# A helical minibinder against a desulfoferrodoxin domain protein

The target is a bacterial desulfoferrodoxin ferrous iron-binding domain-containing protein, possibly represented here by a single domain.

Target sequence: MQKRRDFLKTSLLTSAGLVAATVSPALADDNKMDSIFAYSQNNEGRWKGKSGSHAPVITIDGNKVTVETKHGMSEAHYIVKHSLLDSKGNVLGETIFFPTDKKAISTFVVEGKYTELYALSFCNIHDLWVTKFSK

Starting design, a minibinder of 71 residues: AVRTLIIQLLEKIFYKYLKKNTKKITKKLTKYFKKNNKNIIILKILLQKLLNYFIIFWRFYFQFFIYILIA

All structures and binding effects here are model predictions, and experiments might show otherwise.

The binder has two helices, with the second making most of the contacts. Its L46, L50 and F54 face the target's early helical residues, while its Q48, N52, Y53, I55 and I56 lie across the strands around target V80, K81 and F122. Binder K49 forms a salt bridge with target D127. From the first helix, Q8, Y15 and K19 reach the target stretch from E94 to F98.

Each design is made from, and compared with, the best one so far, called the template.

## Y to D at position 15

Where Y becomes D at position 15, predicted affinity falls sharply. The tyrosine rests against target E94 and I96 and hydrogen-bonds to target K81 and E94. The variant cannot be placed reliably, so its contacts are unknown. Aspartate probably suffers from losing the ring and bringing negative charge near target E94. The starting design remains the template.

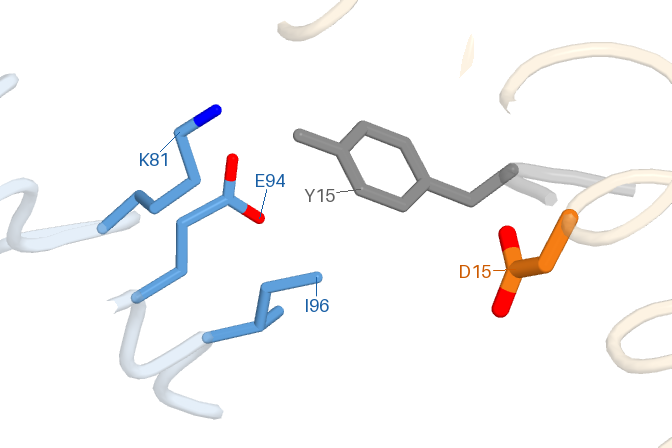
Y to D at position 15, overlaid on the earlier pose near target K81, E94 and I96, with the old side chain gray, the new one orange and target residues blue. Throughout, dashed lines are the polar contacts of just the one model drawn; the text counts only contacts that most of the models share.

## N to I at position 21 and K to Q at position 44

The interface after these changes is predicted to be more stable. Binder K44 touches only target G89, whereas glutamine hydrogen-bonds to that residue's backbone and lies against target L85 and V91. Position 21, previously without a lasting contact, now grazes target L8 and L12. A neutral amide and an aliphatic side chain may suit these largely nonpolar patches, though neither is tested alone.

The binder also shifts, and its Y15 gives up its hydrogen bonds while reaching target F98. Both changes enter the template.

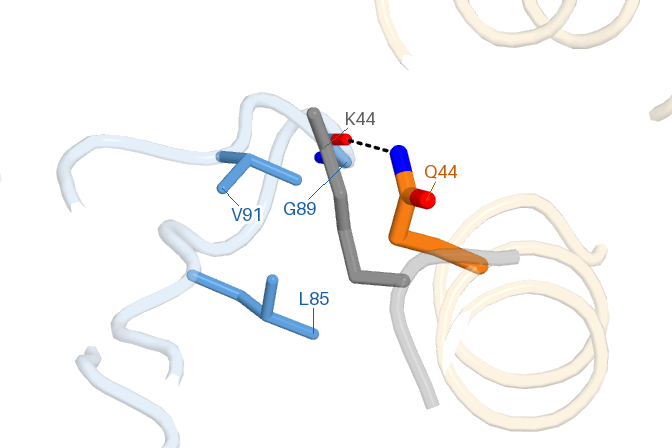
K to Q at position 44 near target L85, G89 and V91, with the old binder overlaid on the new pose.

## L to N at position 46 and Q to K at position 63

This variant has about the same predicted affinity as the template. Position 46 leaves target V19 and V23, meets target L27 and adds a backbone hydrogen bond to its contact with target F37. Position 63 exchanges a hydrogen bond to target E75 for a salt bridge. Polar gains may offset lost nonpolar contact, and neither change is kept.

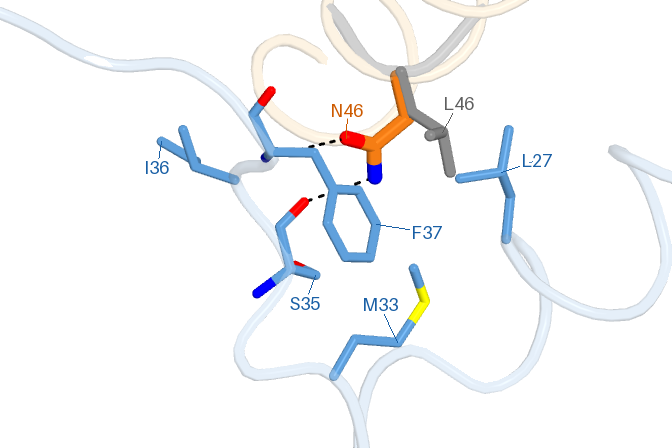
L to N at position 46 near target L27, M33 and F37, with the old binder overlaid on the new pose.

## I to L at position 41 and L to K at position 50

With these changes, the binder's modelled affinity climbs. Position 41 keeps target Y118 and trades target S87 for the more hydrophobic L85. Position 50 moves from target V19 to T22, where lysine supplies both a contact and a hydrogen bond. As the pose adjusts, binder F54 takes up target V19, which may compensate for the departed leucine. Either change could be responsible, and both are carried forward.

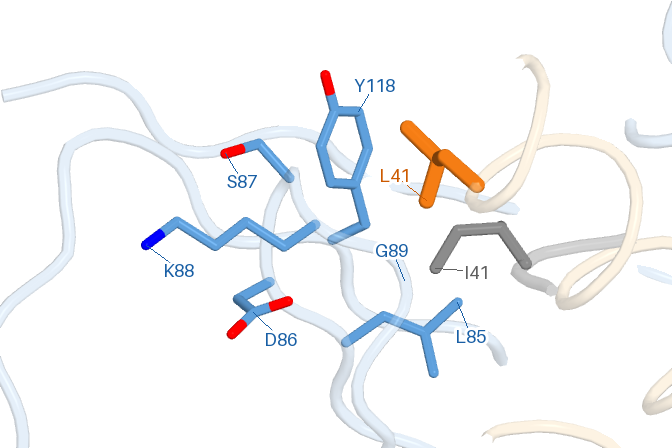
I to L at position 41, with target L85, S87 and Y118.

## R to W at position 59

The modelled interface after this change is less stable. In the template, binder R59 forms a salt bridge with target E75 and touches target P99. Tryptophan covers target F98 and P99 but cannot pair with the acid, suggesting that charge is worth more here than added ring contact. Arginine stays.

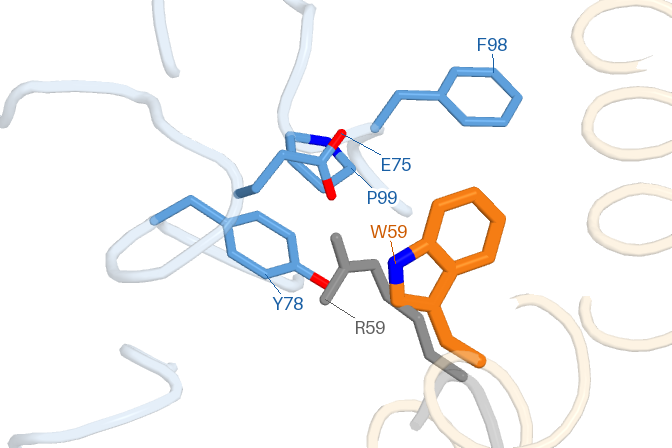
R to W at position 59, with target E75, Y78, F98 and P99.

## N to K at position 39

This variant shows a loss of predicted affinity. Binder N39, in the loop between the helices, hydrogen-bonds to target D29. Lysine forms no salt bridge with that acid and instead leans on target A28. The binder shifts, and its first helix loses contacts with target V91, I96 and F98, so part of the cost may arise far from the loop. The template keeps asparagine.

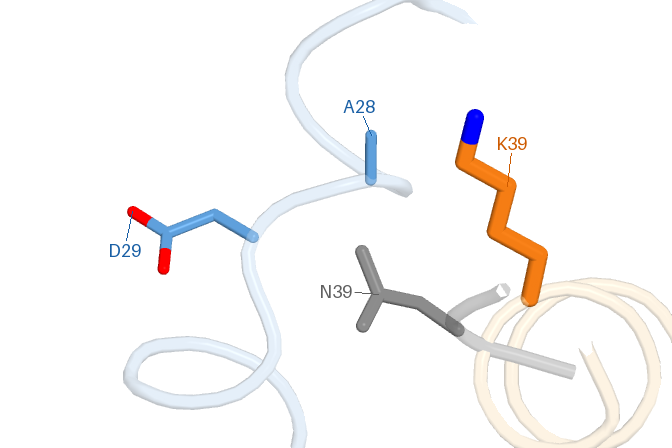
N to K at position 39, with target A28 and D29.

## Y to F at position 15 and L to F at positions 43 and 46

Where these three phenylalanines are introduced, computed affinity slips. Position 15 retains target F98 but loses target I96, and position 43 lets go of target A28. Position 46 holds target V23 and adds target F37. That gain apparently fails to cover the losses, although the individual effects cannot be separated. None of the changes is kept.

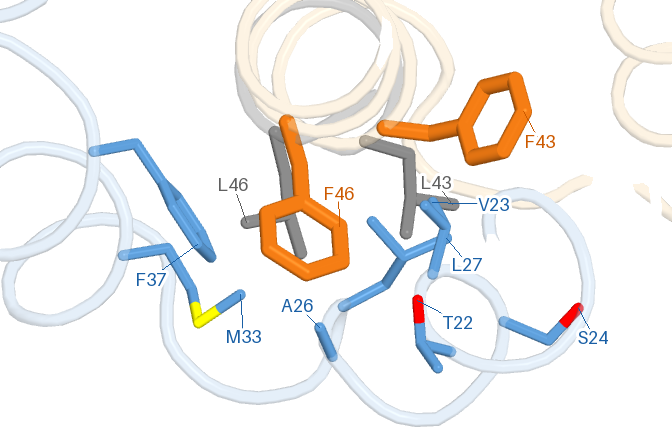
L to F at positions 43 and 46, with target V23, L27, M33 and F37.

## I to W at position 25 and F to P at position 33

The interface after this pair is expected to be less stable. In the first helix, binder I25 meets target A16 and binder F33 meets target V23. Neither replacement holds a lasting contact, and the pose moves. Tryptophan may be too bulky for its site, while proline, lacking a backbone amide hydrogen, may disturb the helix. The template is unchanged.

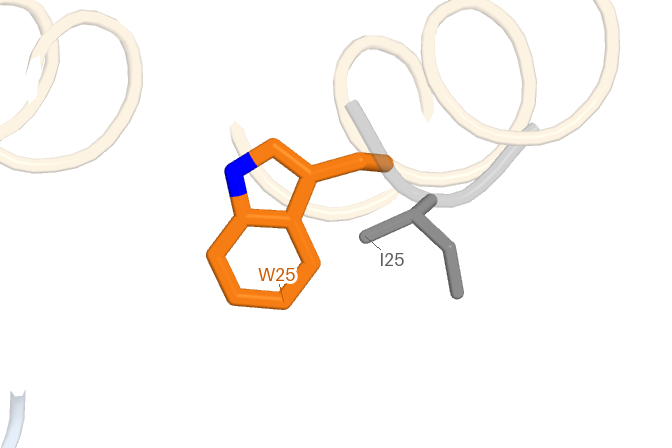
I to W at position 25, with the old binder overlaid on the new pose and no target residue near enough to draw.

## K to L at position 23, L to F at position 47 and Y to A at position 53

This variant suffers a large loss of predicted affinity. Alanine at position 53 removes both the ring contact with target F122 and the hydrogen bond to target D127. Position 23 loses a glancing contact with target E94, while position 47 keeps target V23 and adds target A20. The missing tyrosine is the likeliest cause, though it is not isolated. All three changes are dropped.

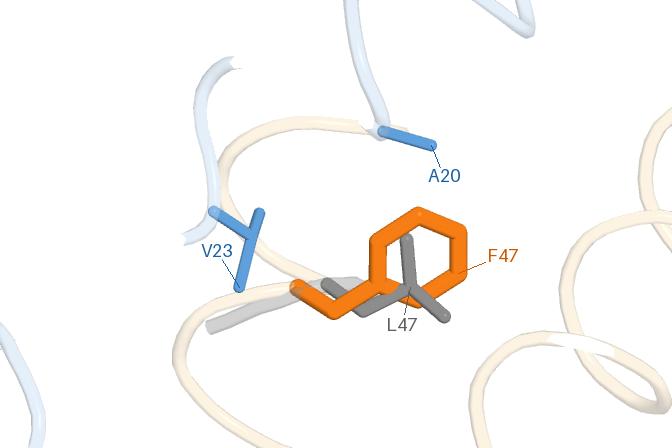
L to F at position 47, with target A20 and V23.

## N to H at position 37 and N to L at position 52

Where these asparagines are replaced, predicted affinity drops steeply. Loop position 37 moves from target P25 to K88, while position 52 still lies against target K81 and F122. The binder shifts, and its first helix loses contacts with target N90, V91 and I96. Leucine may be a poorer neighbour for the charged target K81, but the local contacts do not explain so large a loss. Both asparagines stay.

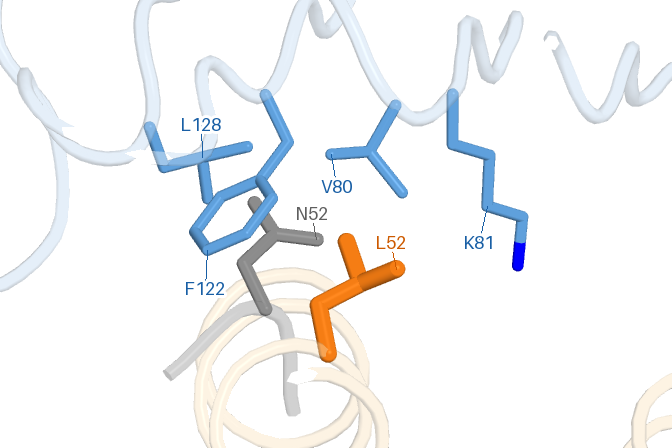
N to L at position 52, with target V80, K81, F122 and L128.

## L to I at position 41 and F to Y at position 54

The modelled interface after these changes is about as stable as before. Position 41 returns from target L85 to S87, still touching target Y118. At position 54, tyrosine keeps the ring against target S15, A16 and V19 and hydrogen-bonds to the backbone of target L12. Both changes are conservative, which may explain the even result, and neither is adopted.

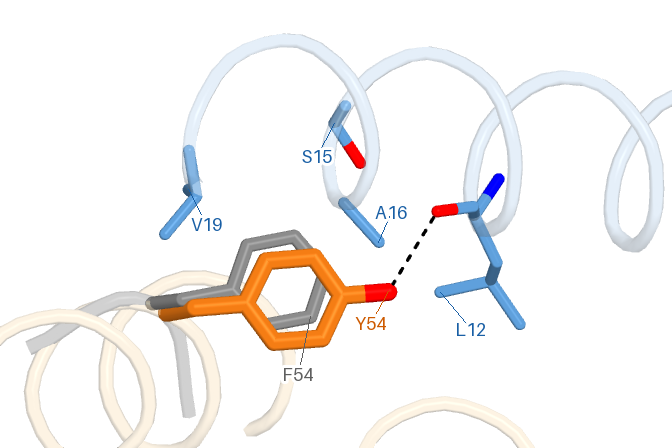
F to Y at position 54, with target L12, S15, A16 and V19.

## K to H at position 23 and Q to H at position 63

Predicted affinity for this variant is roughly level with the template. Position 23 loses its faint contact with target E94, and position 63 only brushes target E75 instead of hydrogen-bonding to it. These interactions seem to contribute little. The template stands.

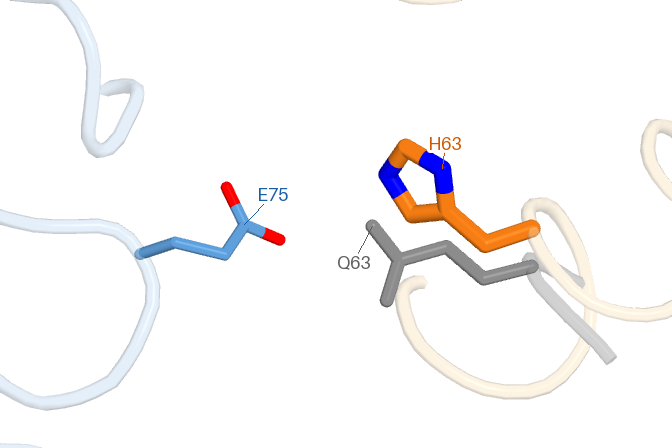
Q to H at position 63, with target E75.

## K to A at position 19 and R to F at position 59

Where both basic residues are replaced, computed affinity falls far, and no reliable binding arrangement emerges. In the template, binder K19 rests on target I96 and binder R59 pairs with target E75. Losing that salt bridge fits the earlier tryptophan result, but shortening position 19 may add to the damage. Neither change is kept.

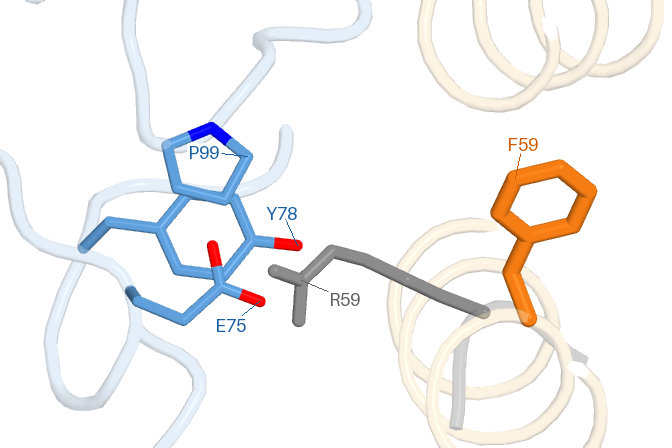
R to F at position 59, overlaid on the earlier pose near target E75, Y78 and P99.

## F to Y at position 54

With this change alone, the interface is predicted to be about as stable as before. Tyrosine again bonds to the backbone of target L12 and covers target S15, A16 and V19. The new bond may merely repay the cost of taking a hydroxyl out of water, and phenylalanine stays.

The result also suggests that isoleucine and leucine are nearly interchangeable at position 41, pointing indirectly to binder K50 as the source of the earlier gain.

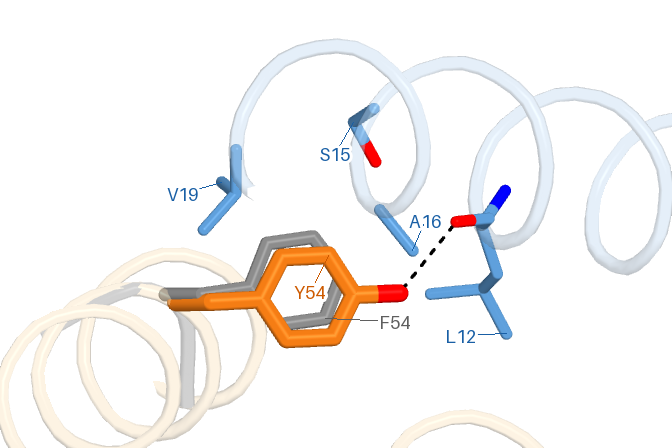
F to Y at position 54, beside target L12, S15, A16 and V19.

## Y to R at position 15

This variant gains predicted affinity. Arginine preserves the tyrosine's contacts with target I96 and F98, and adds a hydrogen bond to the backbone of target I96 and a salt bridge with target D101. Its long stem appears to stand in for the ring, while its positive tip suits an acidic neighbourhood where aspartate fares badly.

Nearby, binder L18 reaches target F98 and binder T22 bonds to target E94, although binder Y53 loses its hydrogen bond to target D127. This design becomes the template.

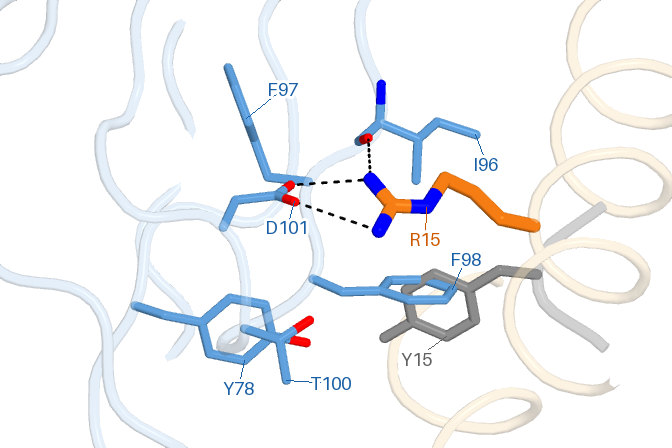
Y to R at position 15, with target I96, F98 and D101.

## I to V at position 55, F to R at position 60 and Y to K at position 61

Where these three changes are made, predicted affinity climbs. Valine at position 55 keeps target V80 and I96 but no longer touches target K81. Positions 60 and 61 have no persistent target contact before or after, so the contacts do not explain the gain. Added positive charge might favor nearby target acids at a distance. All three changes are carried forward.

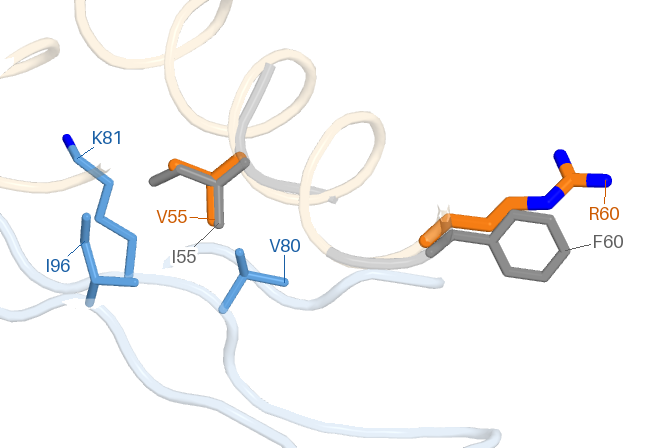
I to V at position 55 and F to R at position 60, with target V80, K81 and I96.

## The final design and what the target wants

This last design is the best overall, with predicted binding far better than the start. Its changed residues are R15, I21, L41, Q44, K50, V55, R60 and K61, and its interface is modelled with confidence.

Final sequence: AVRTLIIQLLEKIFRKYLKKITKKITKKLTKYFKKNNKNILILQILLQKKLNYFVIFWRRKFQFFIYILIA

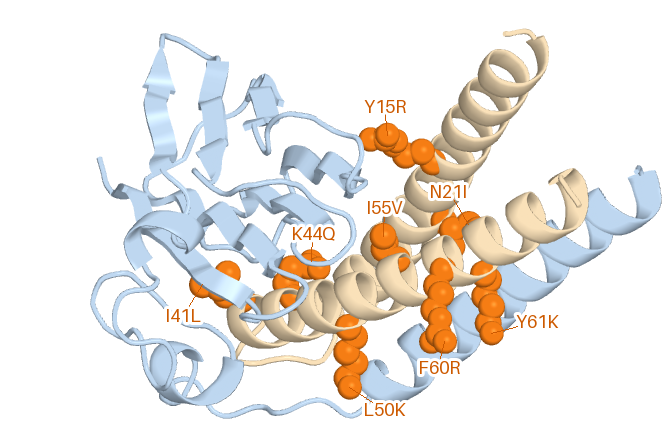
The whole final complex, with the target pale blue, the binder pale orange and side chains that differ from the start as orange spheres.

The predictions most clearly favor arginine at binder positions 15 and 59, pairing with target D101 and E75 while lying against target F98. Single changes support both choices.

Across the target's strands, the favored design keeps polar Q48 and N52 beside target K81, basic K49 at target D127, aromatic Y53 on target F122, and aliphatic V55 and I56 on target V80. Binder Q44 bonds to the backbone of target G89. Along the target's helix, it uses hydrophobic binder I21, I25, F33, F54 and W58, together with K50. These assignments rest mostly on contacts and grouped changes, so they are less certain. Position 54 accepts F or Y, position 41 appears to accept I or L, and position 63 tolerates several polar side chains.

The predictions disfavor aspartate at position 15, an aromatic replacement at position 59 and lysine at loop position 39. More tentatively, they argue against truncating position 53, making position 52 hydrophobic, or putting extra bulk at position 25 and proline at position 33. They favor side chains that preserve nonpolar contact while meeting the target's neighbouring charges and exposed backbone.